The target is an archaeal Trm112 family protein.

Target sequence: MKRRLMEILACPIDKHYPLDLLVFEEKEEIVEGLLVCSECDRWYPISDEIPQLLPDDLRESMEDLRWLAKWKERVPERVLTSGKPFSLK

Starting minibinder: QNHEYLARFLNMASVDPKGFVEYLNSASDKDYRDFAFGIAADVVSLTDKGRKRMKRILEKYKEYYKDYPRTAAFIELILEYINSQ

Predicted structure:
């Protein structure tokens, strides 16, 4: 994902813009990272350079929670425990 | 290479579904196919795991847009391009 894309990305649920970005791995582009909506605390993975901006009913909870657990040392505590649509706690 | 088509699709389809349907209904046949091909090329360039996950998500979007024939056909066209490699 190019950082410039943050200029257009919005929360699929509440349309909030801009999203908060956390970068976990970057080469020429962001490879792995986290997008968070500060209005609703929904979180969205960036994986394989792709921002996974999906509405709640299209999220795959097992896959996305597995990804969140992989990065738990880098993920803010608020997201780990109270993140939407689902969290590790 | 830069996965920009896929990222734009995922956000358009989720943030403004009505606007996305209207865009595809008004698009020329060339722009419609070029966009589908660009998304498919982005998916093909992912890891094997990433491609399989993205194909599942596209199948879910096809169901989500089932009542909008040109939009559902667009998502099917992406899947056809992915499968043709």
């Amino acid at each position: 994902m190019k950082r410039r894309l943050m200029e257009i990305l919005a929360c699929p649920i509440d349309k909030h813009y801009p999203l908060d970005l956390l970068v976990f791995e970057e080469k020429e582009e962001i490879v792995e990272g986290l997008l968070v909506c500060s209005e609703c605390d929904r979180w969205y993975p960036i994986s394989d350079e792709i921002p996974q901006l999906l509405p709640d009913d299209l999220r795959e909870s097992m896959e996305d929670l597995r990804w969140l657990a992989k990065w738990k040392e880098r993920v803010p505590e608020r997201v780990l425990t109270s993140g939407k649509p689902f969290s590790l706690k | 290479q830069n996965h920009e088509y896929l990222a734009r699709f995922l956000n358009m389809a989720s943030v403004d579904p009505k606007g996305f349907v209207e865009y595809l209904n008004s698009a020329s046949d060339k722009d419609y196919r070029d966009f589908a091909f660009g998304i498919a090329a982005d998916v093909v360039s992912l890891t094997d795991k990433g491609r399989k996950r993205m194909k599942r998500i596209l199948e879910k979007y096809k169901e989500y847009y089932k009542d909008y024939p040109r939009t559902a056909a667009f998502i099917e066209l992406i899947l056809e391009y992915i499968n043709s490699q």

All structures and binding effects here are computed predictions, not measurements.

A variant with N2->H, R56->K and K60->E binds better than the starting design: agree or disagree? Disagree; it is predicted to be about equal. H2 touches target K2 as the asparagine does, and K56 preserves a salt bridge to target E60. Reversing the charge at binder position 60 removes its bridge to that glutamate but keeps contact with target L58. The starting design remains the parent, the one on which further changes are made.

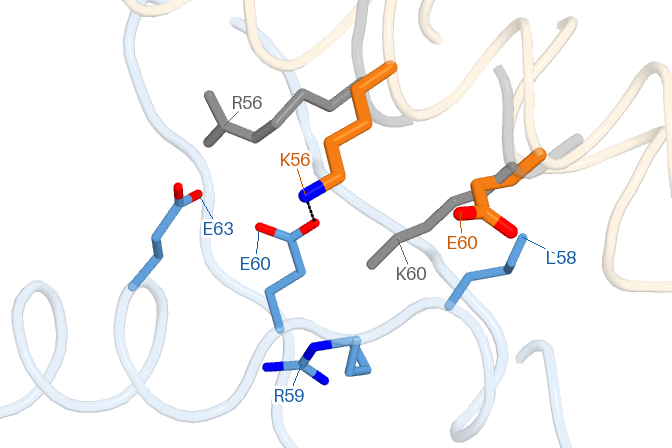
K60->E and R56->K near target L58, E60 and E63, with old side chains gray, new ones orange and target residues blue. These views use one predicted model apiece and draw its polar contacts as dashes; a bond that most other predictions lack is treated as absent in the text.

Could L6->V, N11->S and R56->E boost affinity? No, predicted binding stays level. The shorter V6 loses target I50, S11 hydrogen-bonds to the target backbone at I8 instead of A10, and E56 sits near the like-charged target E63. New contacts, including binder A7 with target L5, may compensate.

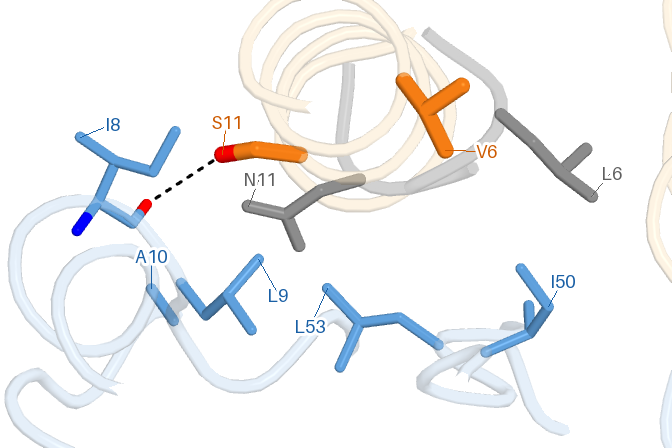
N11->S and L6->V with target I8, A10, I50 and L53.

Suppose V15->M, R53->N and K60->T are introduced. What happens to binding? It is predicted to weaken. M15 adds contact with target P12, but N53 trades a salt bridge to target D64 for contact with target I50, and T60 loses the bridge to target E60. The lost charge pairs may outweigh the added packing.

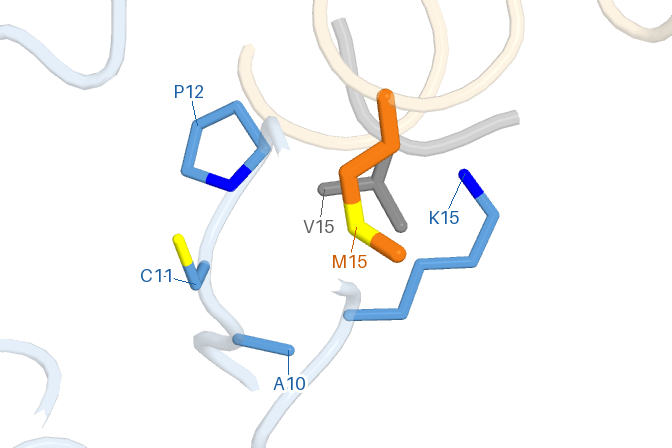
V15->M beside target A10, P12 and K15.

Does L6->M make the binder less effective? No, it is modelled as more effective, and this variant becomes the parent. Both side chains rest against target I50 from the binder's first helix. Elsewhere, binder H3 leaves target E49 and I50, while binder A7, K49 and R53 pick up target L5, D48 and S47, respectively. Flexible, unbranched methionine may let the surfaces settle together differently.

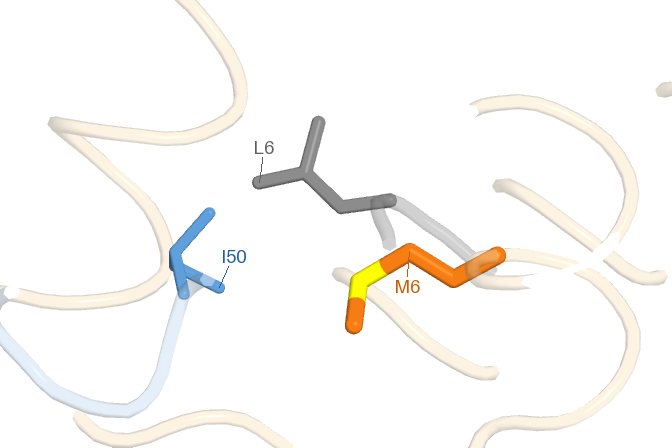
L6->M beside target I50.

Would you agree that T47->Y, R56->K and Y61->K improve on this parent? You should disagree; predicted binding is far worse. In the parent, T47 grazes target E49, R56 pairs with target E63, and Y61, in the fourth helix, lies against target L54, P55 and L58. Putting a charge on that hydrophobic patch is a plausible cause, but the variant cannot be placed reliably on the target, so its contacts are unknown.

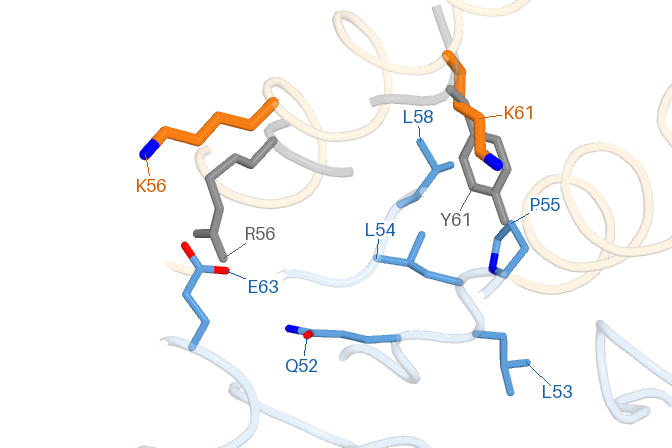
Y61->K and R56->K with target L54, P55, L58 and E63.

Could R33->E, K60->R and Y61->M strengthen binding? No, they are expected to reduce it greatly. Binder position 33 makes no lasting contact either way, and R60 exchanges a salt bridge with target E60 for hydrogen bonds to the target backbone at D57 and L58. M61 only brushes target L58 and loses L53, L54 and P55. Suspicion again falls on the missing ring, though that change is not isolated.

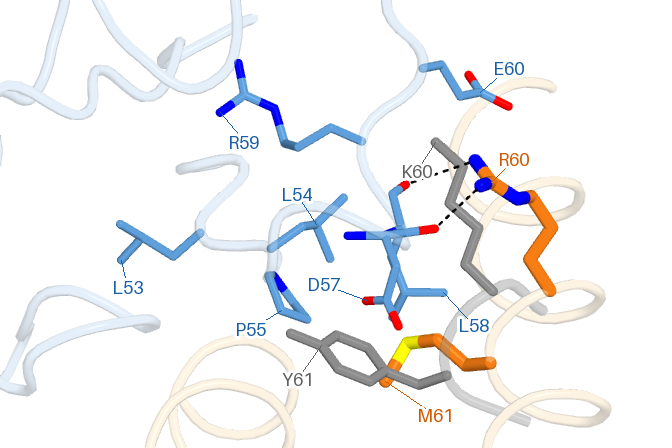
K60->R and Y61->M with target L54, P55, D57, L58 and E60.

What if R56->K is made alone? Predicted binding hardly changes. The lysine gives up arginine's salt bridge to target E63 and finds no stable partner. That bridge seems to be worth little, as is common for charge pairs that compete with water.

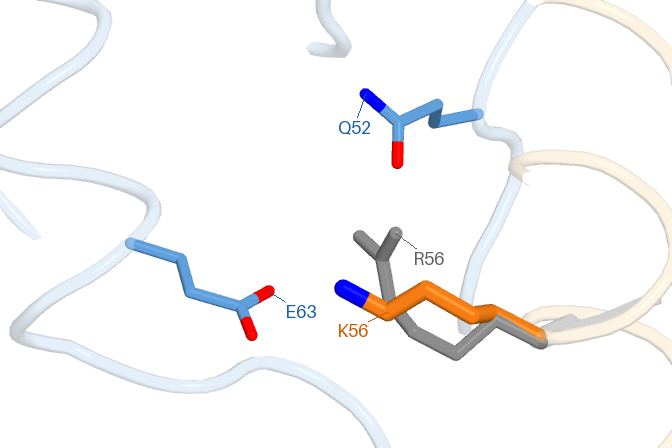
R56->K near target Q52 and E63.

Does E76->D render the binder less effective? No, it is computed to be about as effective. Neither acid, on the binder's fifth helix, keeps contact with the target, so shortening the side chain has little to disturb.

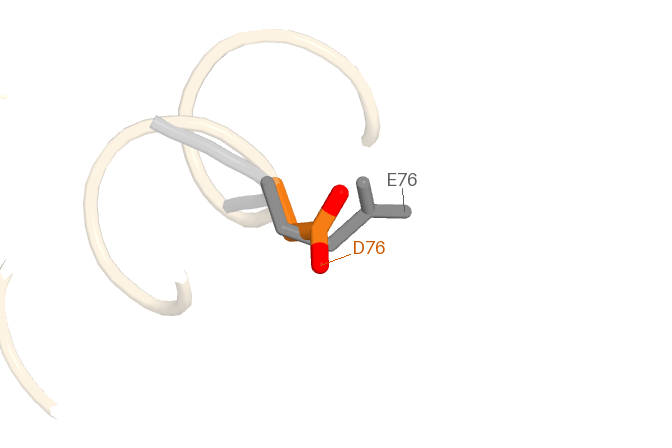
E76->D, with no target residue close enough to draw.

Consider the claim that N2->D, R56->K and Y61->F make a better binder. Do you agree? Agree; it is predicted to bind far better, and all three changes pass into the new parent. Where N2 only skims target K2 and L5, D2 forms a salt bridge with target R4. F61 loses tyrosine's hydrogen bond to the backbone of target L53 but still covers target L54, P55 and L58, and binder S14 gains a bond to that backbone. Since R56->K alone is neutral, the gain probably comes from the new charge pair, the less polar ring, or both.

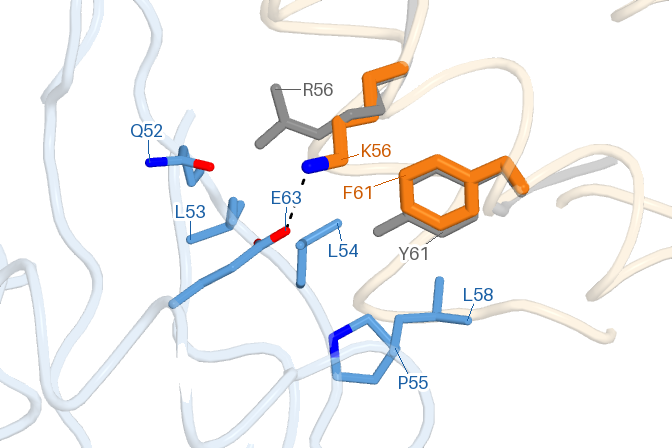
Y61->F and R56->K with target L53, L54, P55, L58 and E63.

Might E4->Q, N11->F and M54->F raise affinity? No, predicted affinity falls sharply. Neutral Q4 loses a salt bridge to target R4. F11 touches target A10 but cannot hydrogen-bond to its backbone as asparagine does, while F54 meets target I50 just as methionine does. Lost polar bonds and added bulk could each contribute.

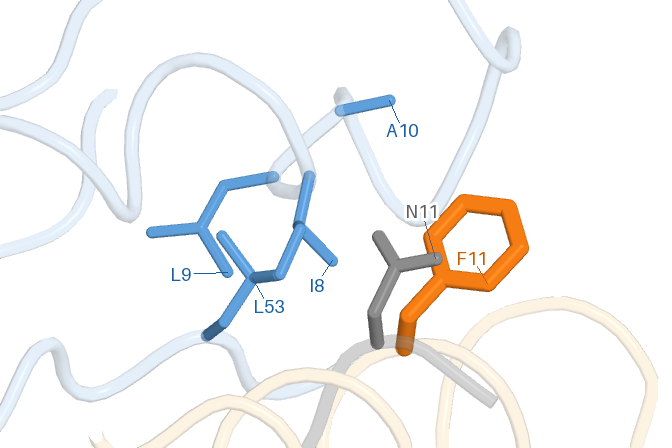
N11->F among target I8, L9, A10 and L53.

Suppose the only change is Y64->R. How does binding respond? It is expected to weaken. Tyrosine leans on target L58, whereas arginine touches target P55 and pairs with target D57. Meanwhile, binder D2 loses its bridge to target R4, and binder E4 and L10 lose target I8 and P51. The new salt bridge apparently comes at the expense of fit elsewhere.

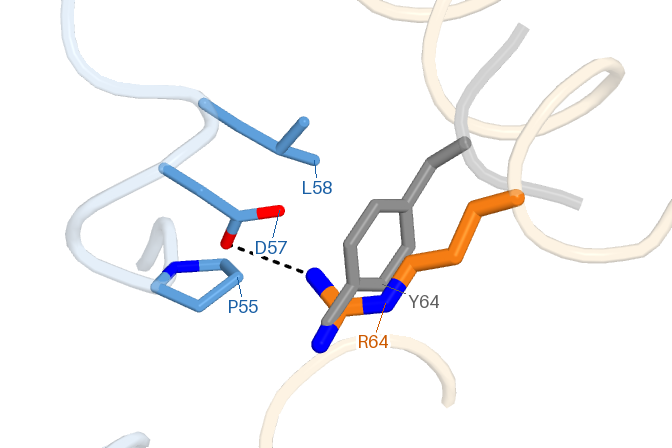
Y64->R near target P55, D57 and L58.

Do E4->F, K49->R and K56->Y leave the binder less effective? Yes, in the prediction they do. R49 adds a salt bridge to target D48, and Y56 gains hydrogen bonds to target E60 and E63. However, F4 keeps target I8 without the bridge to target R4, and binder R53 loses packing against target D48 and Q52. This again suggests that an acid suits binder position 4.

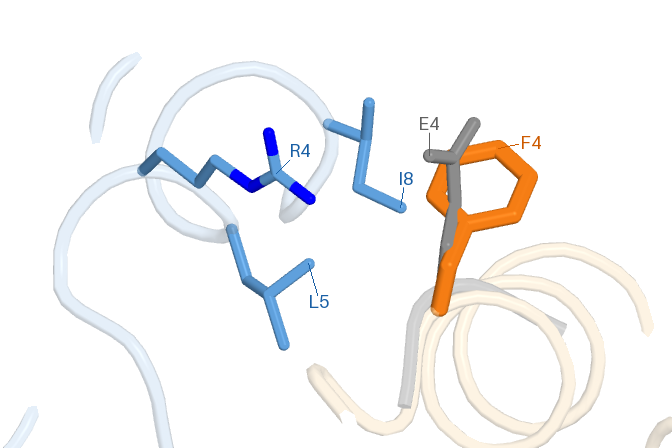
E4->F beside target R4, L5 and I8.

The variant with V15->Y, R53->W and Y64->I beats the parent: agree or disagree? Disagree; its computed binding is far worse. Y15 and I64 retain their predecessors' partners. W53 reaches target L54 but forfeits the salt bridge to target D48, and binder A7, L10 and N11 all lose packing contacts. The large rings may unseat the first helix, although no single change can be blamed.

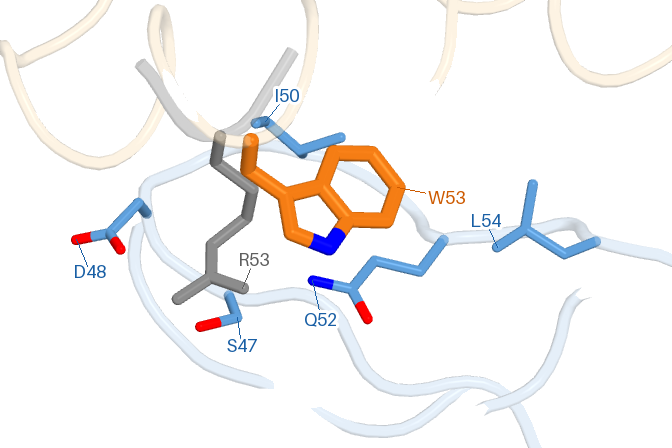
R53->W with target D48, I50, Q52 and L54.

Could V43->A, R53->K and K56->R tighten binding? No, it is predicted to stay level. Binder position 43 has no persistent target partner either way. K53 preserves the bridge to target D48 and contact with target I50, so lysine seems a fair substitute. R56 pairs with target E63 as binder K60 lets go of it, perhaps an even exchange.

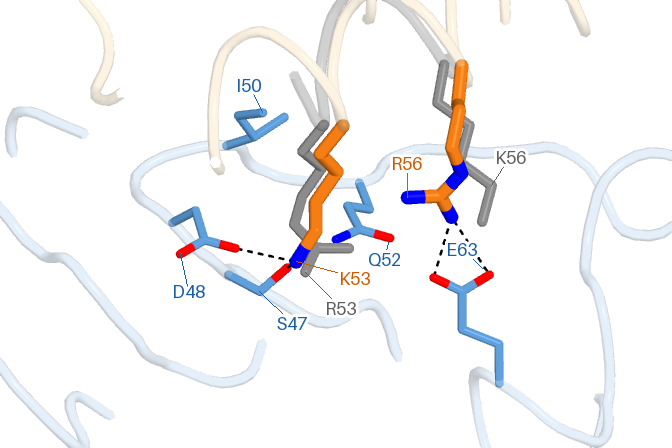
R53->K and K56->R with target S47, D48, I50 and E63.

Imagine introducing D2->S, E4->D and L46->F. What becomes of binding? The prediction is that it weakens. S2 loses the bridge to target R4, while D4 keeps its own but no longer reaches target I8. F46 adds target E49 to its contact with target I50, yet binder M6 loses that isoleucine. A looser hold by the binder's N-terminal region may be responsible.

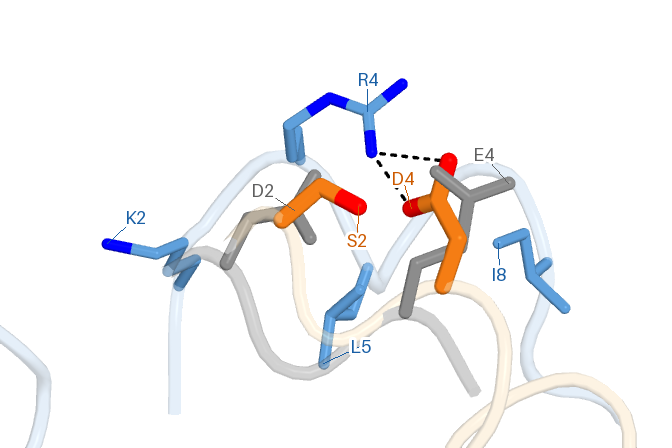
E4->D and D2->S with target K2, R4, L5 and I8.

Do T47->S, K49->S and R53->K make the binder less effective? No, it is predicted to be more effective, and the changes are kept. Binder position 47 shifts its faint contact from target E49 to D48. Binder S49 hydrogen-bonds to target D48, which the lysine merely rests against. K53 keeps the bridge to that aspartate and hydrogen-bonds to target S47. Shorter polar side chains may fit this loop more neatly, though their contributions cannot be separated.

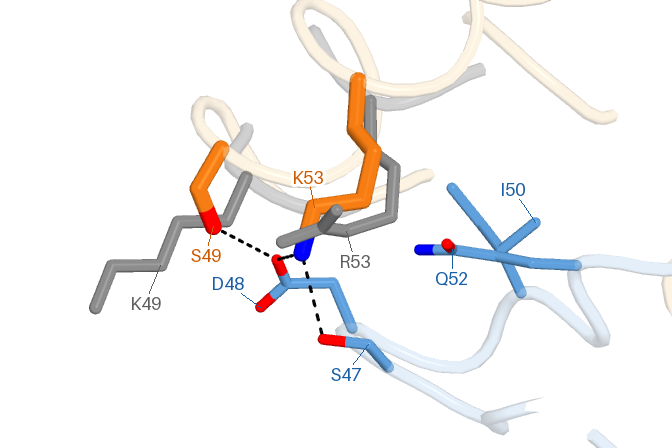
R53->K and K49->S with target S47, D48, I50 and Q52.

This last variant is the best overall and is predicted to bind far better than the start. It carries N2->D, L6->M, T47->S, K49->S, R53->K, R56->K and Y61->F.

Final sequence: QDHEYMARFLNMASVDPKGFVEYLNSASDKDYRDFAFGIAADVVSLSDSGRKKMKKILEKFKEYYKDYPRTAAFIELILEYINSQ

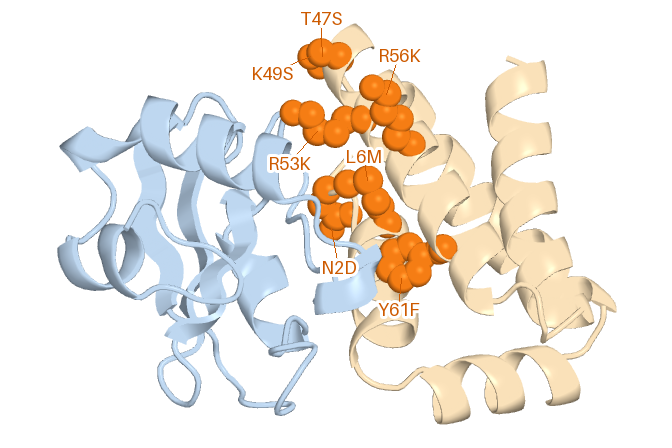
The final complex, with the target pale blue, the binder pale orange and side chains that differ from the start as orange spheres.

What, then, does this target want? The predictions favor hydrophobic cover for two patches. Target I50 takes binder M6 together with L46 and M54. Target L54, P55 and L58 take an aromatic ring at binder position 61, phenylalanine in the best design, with binder Y64 alongside.

Around these patches, they favor acids at binder positions 2 and 4 facing target R4, and a small hydrogen-bonding residue at 49 with a positive charge at 53 facing target D48. Binder N11 and S14 bond to the target backbone, although a variant with serine at 11 holds level.

The predictions argue against removing the rings at binder positions 61 and 64, giving up the acids at 2 and 4, or placing bulky aromatics at 11, 15 and 53, though most of that evidence comes from combined changes. An extra salt bridge is no assurance of better predicted binding, especially when existing contacts are lost along with it.